Interviewer: How does a small helical binder grip a surface where greasy side chains lie among charged ones and backbone groups need hydrogen-bond partners? That is the problem at this site on a PepSY domain-containing protein from Alphaproteobacteria.

The target is: MENDPMRPLALLLCCLALPVLADDNDHDRARRALQAGEILPLSEILERAETARPGRVIEVELDRDDGRWIYELEMVTDTGRLYEMELDAATGAILKIEAEEDDD

The starting minibinder, of 63 residues, is: SIKERLRRLYEEFKKRMNPKQQKMAQNLYEVFLDDVEAAESEEEQEIALAWFERIMENKLEAQ

Predicted structure:
């Protein structure tokens, strides 16, 4: 029992790699956080993101990372390049901006 | 109602999407539905609906 590292590692990887499996539980927790005023509405997050950087949002995910709610936005520039922006859902602070690889 | 308008808009966009895009649309619809349910005013609900439509249009144009 004590020497089964594959099980704990697989659970950790599943939690990090499988937000879809946690979506119902994460969705309910996210809804309650929004209702309690612990996170900002998505519409406010979107306005901040587009004000901070030129581009248009084409995808949104809300994930829980390290005890925080994080909005992850995929954005496209006028030239068609993709980048990702992460925002702290509670404060709206931009945590990360990362260009995505060119696919073509 | 705003919720019914959101659902109808989601269903209309879904018809123009492939299965991967439909999964994204479903996730976004659920997030915006929560936003609409938590909104304190009809104006906030209208803003949320407008953002949903805009992101769906952006996604289709980027493909």
């Amino acid at each position: 029992m004590e020497n089964d590292p594959m099980r704990p590692l697989a659970l950790l990887l599943c939690c990090l790699a499988l937000p879809v499996l946690a979506d119902d539980n994460d969705h309910d927790r996210a809804r309650r956080a929004l209702q309690a005023g612990e996170i900002l509405p998505l519409s406010e997050i979107l306005e901040r993101a587009e004000t901070a950087r030129p581009g248009r949002v084409i995808e949104v995910e809300l994930d829980r990372d390290d005890g925080r709610w994080i909005y992850e936005l995929e954005m496209v520039t006028d030239t068609g390049r993709l980048y990702e922006m992460e925002l702290d859902a509670a404060t709206g602070a931009i945590l990360k901006i990362e260009a995505e690889e060119d696919d073509d | 109602s705003i919720k019914e308008r959101l659902r109808r808009l989601y269903e209309e966009f879904k018809k123009r999407m492939n299965p991967k895009q439909q999964k994204m649309a479903q996730n976004l619809y659920e997030v915006f539905l929560d936003d609409v349910e938590a909104a304190e005013s009809e104006e906030e609900q209208e803003i949320a609906l407008a953002w949903f439509e805009r992101i769906m249009e952006n996604k289709l144009e980027a493909q």

Designer: The binder lays its second and third helices across target helices and strands. Every structure and outcome here reflects a computed view of that interface rather than a laboratory measurement.

Interviewer: The first trial makes two substitutions in the binder, D35->L and N58->Q. Do they weaken binding?

Designer: Yes, predicted binding falls sharply, so the start remains the working design. Binder D35, on helix 2, hydrogen-bonds to the backbone of target L42 and S43, while N58, on helix 3, does the same with target V57. Leucine's side chain cannot make such bonds, and glutamine may overreach. The variant has no reliable placement, though, and neither substitution can be blamed alone.

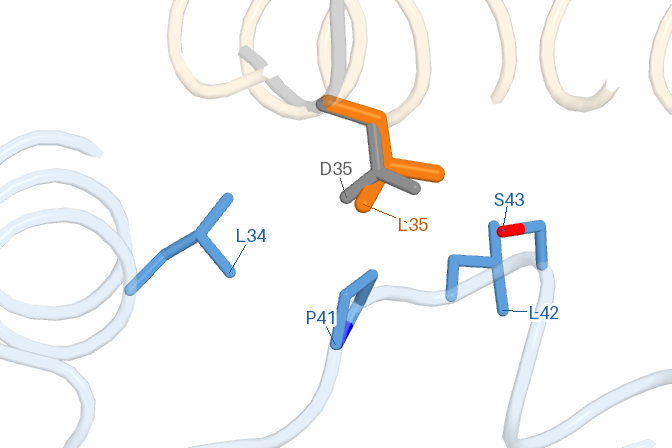
D35->L laid onto the earlier pose near target L34, P41, L42 and S43, with the old side chain gray, the new one orange and target residues blue. In every panel, a dashed line is a polar contact in that particular model; the text follows the consensus of the predictions, so the two can differ.

Interviewer: Does R54->N leave binding unchanged?

Designer: No, modelled binding goes far down. Binder R54, on helix 3, forms a salt bridge with target E50. The short, neutral asparagine finds no lasting partner, and the binder shifts position, which may matter as much as the lost charge pair. R54 stays.

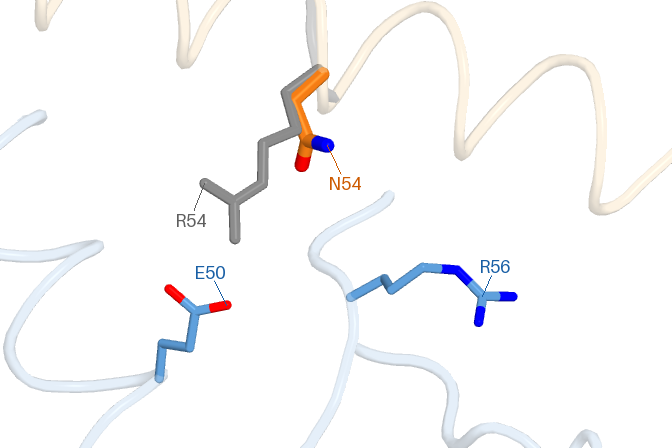
R54->N beside target E50 and R56.

Interviewer: D35->Q would impair recognition of the target. True?

Designer: Not true; recognition is predicted to improve, and Q35 enters the working design. Glutamine keeps the bond to the target's L42 backbone, gives up the one to S43, and adds a hydrogen bond to Y71 and contact with L34. Its longer reach, with an amide that both donates and accepts, probably suits this spot. The gain comes even though binder V31, F32 and A62 lose packing against target L42, L46 and I58, respectively.

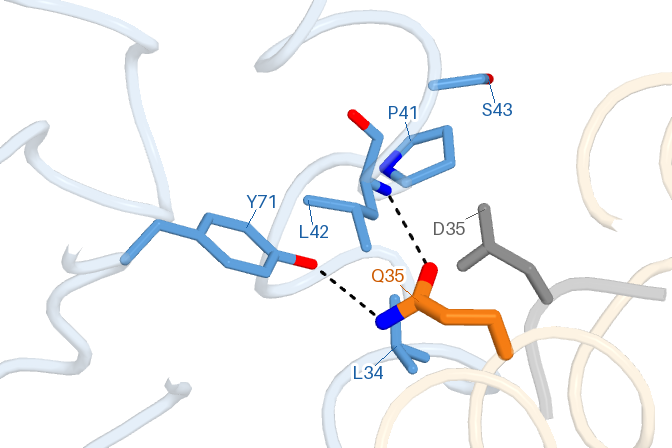
D35->Q among target L34, P41, L42, S43 and Y71.

Interviewer: If the working design acquires I47->N, which way does binding move?

Designer: Probably nowhere; the prediction stays flat, and I47 remains. Either residue at this helix 3 position only grazes target S43, so its polarity seems to matter little.

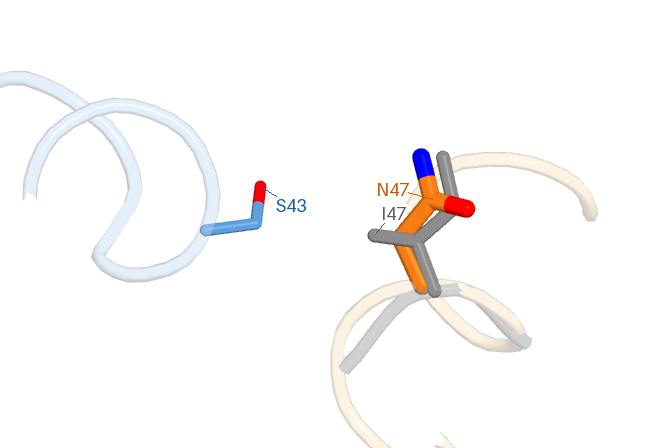
I47->N near target S43.

Interviewer: What's the likely effect of E61->T in the binder?

Designer: No real change is expected, so it isn't adopted. Near the end of helix 3, both glutamate and threonine merely brush target R56. There is no steady salt bridge to lose.

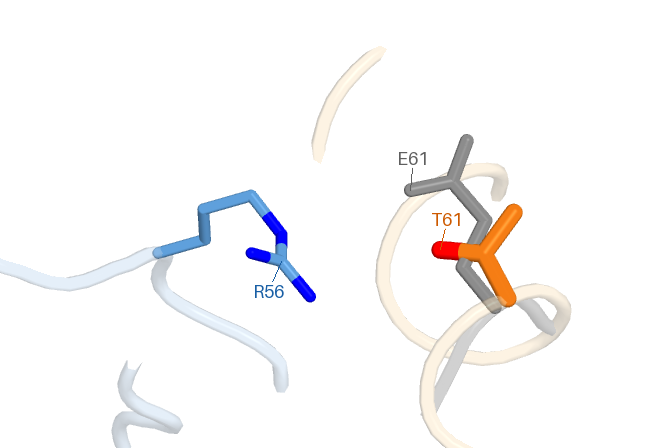
E61->T near target R56, with the old binder laid onto the new pose.

Interviewer: Do D34->S and I55->M together weaken binding?

Designer: Yes, in the prediction they do, and both are dropped. On helix 2, serine keeps D34's hydrogen bond to target H27 but loses its salt bridge with R31. On helix 3, I55 rests against target L46, V57 and I58; methionine keeps the first two and trades I58 for E59 and V60. The cost could come from the lost charge pair, the more flexible side chain, or both.

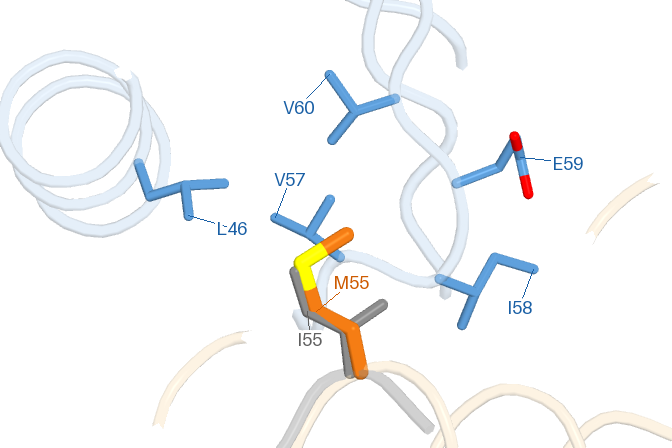
I55->M among target L46, V57, I58, E59 and V60.

Interviewer: Does the binder substitution Q35->H leave binding unchanged?

Designer: No, computed binding goes down, so glutamine stays. Histidine still touches target L34 and L42 and hydrogen-bonds to Y71, even packing against it. What disappears is the bond to the L42 backbone. The rigid ring apparently cannot satisfy both polar partners as glutamine does.

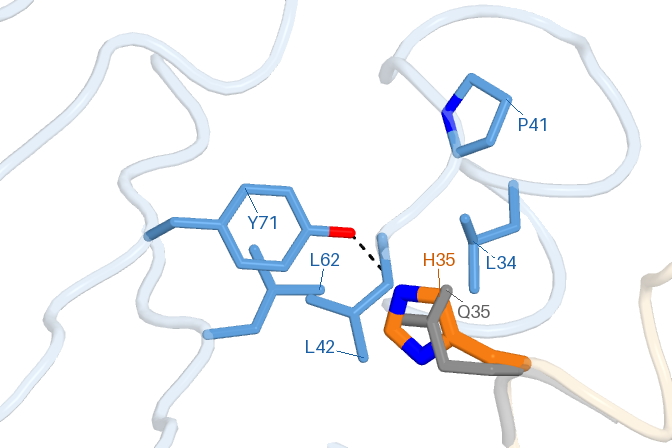
Q35->H among target L34, P41, L42, L62 and Y71.

Interviewer: D34->I would impair recognition. True?

Designer: Not true; predicted recognition improves, and I34 is carried forward. Aspartate's polar bonds to target H27 and R31 give way to packing against H27, A30 and R31. A histidine ring, an alanine methyl and an arginine stem offer plenty of nonpolar surface, which isoleucine plausibly exploits. Binder V31 also gains contact with target V60 and E61, and binder L33 with target H27, although binder Q35 loses touch with target L34.

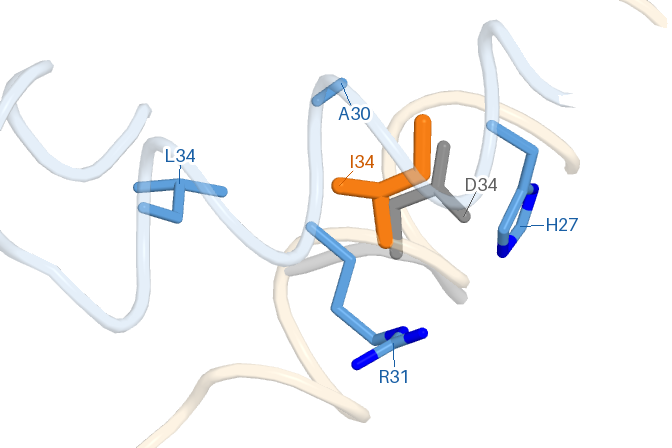
D34->I beside target H27, A30, R31 and L34.

Interviewer: Suppose the working design takes on I34->E and A62->K. Where does binding go?

Designer: Steeply downward, the prediction says, so neither is kept. Glutamate touches and hydrogen-bonds to target H27 but leaves A30 and R31, and the contacts just gained by binder V31 and L33 vanish. At the end of helix 3, A62 skims target I58 and V76, whereas lysine reaches L82. The result fits a nonpolar preference at binder position 34, but the lysine may share the blame.

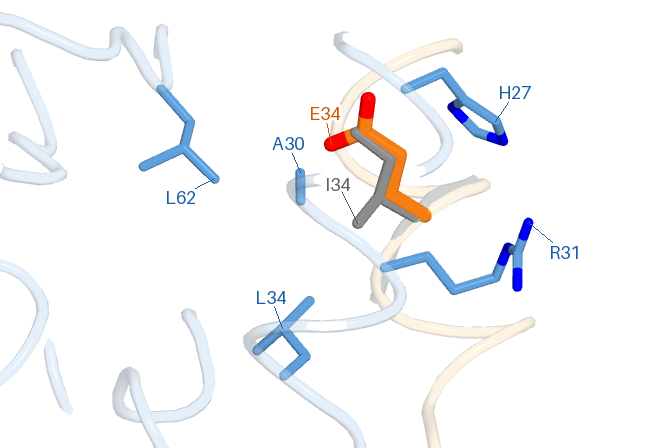
I34->E among target H27, A30, R31, L34 and L62.

Interviewer: What's the likely effect of A62->S?

Designer: Likely no real change in modelled binding, and A62 stays. Serine, like alanine, hardly reaches target I58 and V76, so its hydroxyl seems to have little to work with.

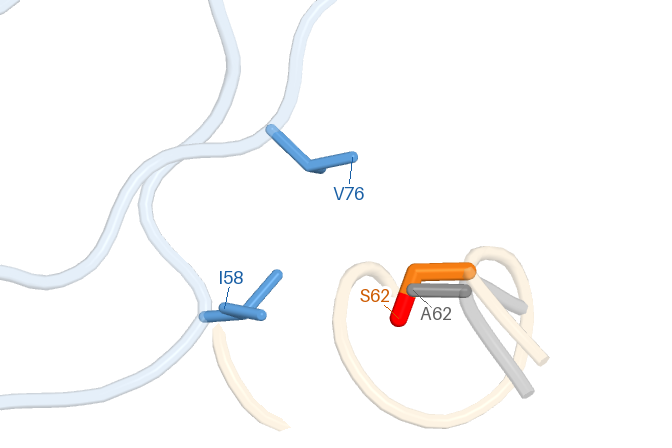
A62->S near target I58 and V76.

Interviewer: Does A38->G weaken binding?

Designer: No, predicted binding looks unaffected. Binder A38, on helix 2, sits against target L34, while glycine makes only glancing contact with target R31, L34 and Q35. A new hydrogen bond from the backbone of binder E37 to target Q35 may offset the missing methyl. The working design keeps alanine.

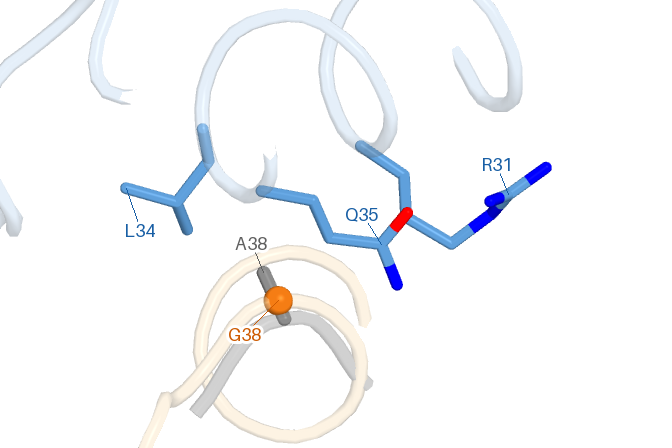
A38->G beside target R31, L34 and Q35.

Interviewer: Does W51->A leave binding unchanged?

Designer: Yes, it is about unchanged as computed, and W51 stays. This helix 3 tryptophan covers target S43, L46 and E50, whereas alanine scarcely reaches L46. The bond from binder E37's backbone to target Q35 appears here too, but the contacts don't fully explain the tolerance. A large footprint need not mean a large contribution.

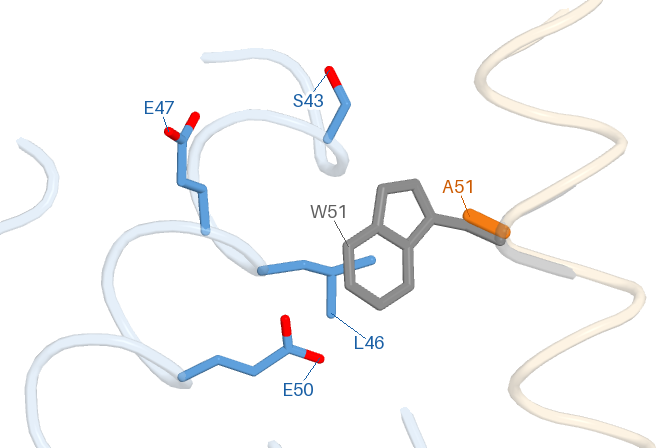
W51->A beside target S43, L46, E47 and E50.

Interviewer: L28->T with K59->V would impair recognition. True?

Designer: Not true; recognition is expected to improve, and both join the working design. Binder L28, on helix 2, simply leans on target V60. Threonine keeps that contact and adds a hydrogen bond to V60's backbone. Its neighbour N27 now hydrogen-bonds to target E59 and lies against target E59 and E61.

On helix 3, valine retains K59's packing against target I58 but gives up a bond to that residue's backbone and a salt bridge with E59. Closer engagement of the strand by helix 2 may outweigh those losses, though this trial cannot divide the credit.

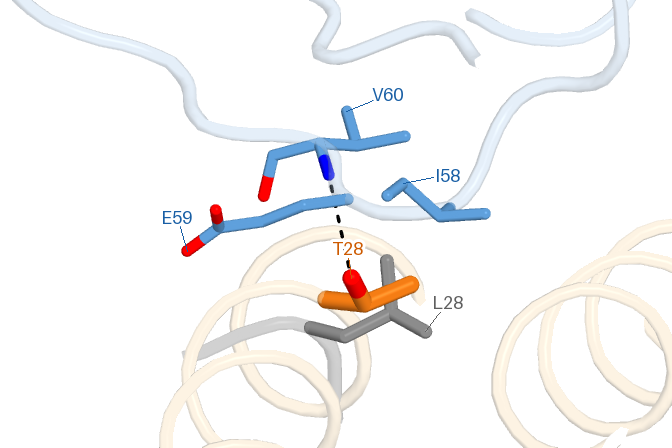
L28->T beside target I58, E59 and V60.

Interviewer: If the working design acquires R54->H, which direction does binding take?

Designer: Probably none; the prediction is flat, and R54 is retained. The salt bridge with target E50 dwindles to a faint touch, so it looks dispensable here. The earlier loss with asparagine may instead reflect the shifted pose, or a design with less support elsewhere.

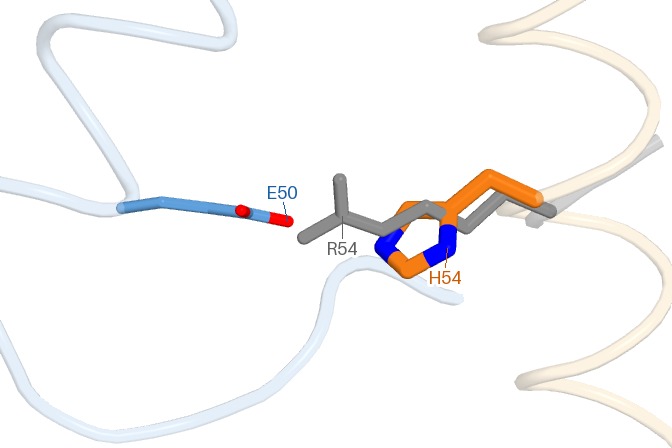
R54->H beside target E50.

Interviewer: What's the likely effect of K20->N plus I47->Q?

Designer: No real change is predicted, and neither is taken up. Binder K20, on helix 2, only flicks target D103, and asparagine has no consistent partner. Glutamine at 47 settles against target S43, to no evident benefit. Both positions appear peripheral.

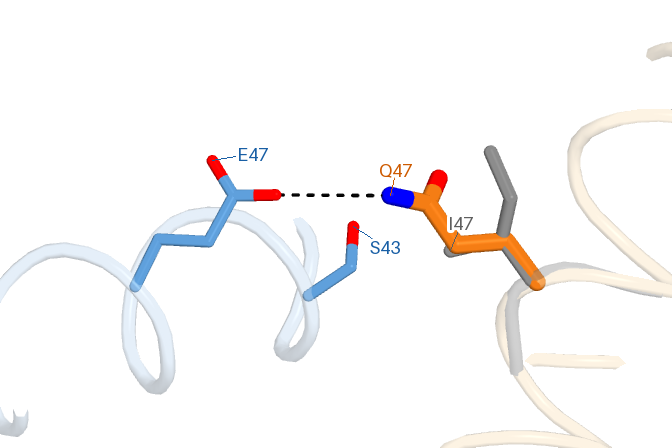
I47->Q near target S43 and E47.

Interviewer: Does I47->V weaken binding?

Designer: No, modelled binding holds steady, and I47 stays. Valine grazes target S43 just as isoleucine does, in keeping with this position's tolerance of asparagine and glutamine.

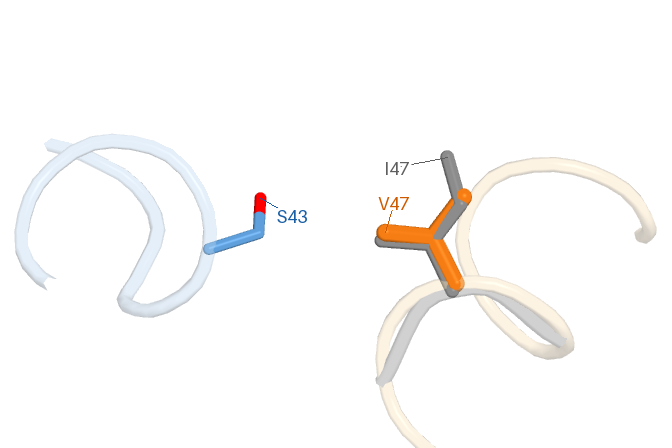
I47->V near target S43.

Interviewer: Does T28->R leave binding unchanged?

Designer: No, predicted binding drops, so T28 remains. Arginine forms a salt bridge with target E59 and a hydrogen bond to the I58 backbone, but abandons V60. Binder N27 also loses its hold on target E59 and E61. The long side chain seems to take its neighbour's partner, so an attractive new charge pair comes at a net cost.

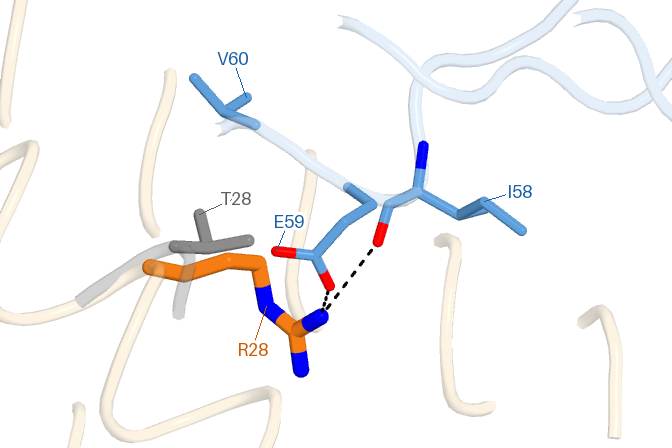
T28->R beside target I58, E59 and V60.

Interviewer: Which design ranks highest overall?

Designer: The one carrying L28->T, D34->I, D35->Q and K59->V. Its predicted binding is far better than the start's, and its interface is modelled with confidence.

Its sequence is: SIKERLRRLYEEFKKRMNPKQQKMAQNTYEVFLIQVEAAESEEEQEIALAWFERIMENVLEAQ

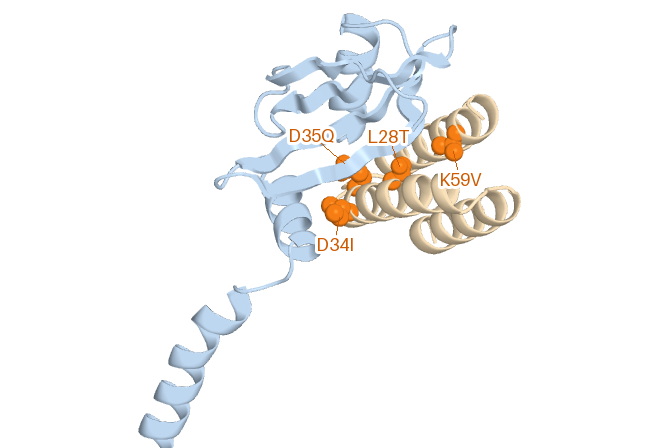
The whole final complex, with the target pale blue, the binder pale orange and the side chains that differ from the start as orange spheres.

Interviewer: So what does this target want from a binder?

Designer: On binder helix 2, the predictions favor nonpolar isoleucine at 34, against target H27, A30 and R31, and glutamine at 35, bridging the target's L42 backbone and Y71. They also favor threonine at 28, bonded to target V60's backbone and leaving room for binder N27, in company with valine at 59 on helix 3.

Around these, binder M24, V31, F32 and I55 supply nonpolar packing, E37 pairs with target R31, and N58 bonds to target V57's backbone, though no trial isolates their worth. Binder positions 20, 38, 47, 51 and 61 tolerate the substitutions tried, as does 62 with serine.

The predictions argue against histidine at binder 35, arginine at 28 and asparagine at 54. Leucine at 35 and serine or glutamate at 34 are suspect too, but appear only in paired substitutions. Above all, the modelled interface favors well-fitted packing and hydrogen bonds to the target's backbone, and discourages giving these up for a salt bridge.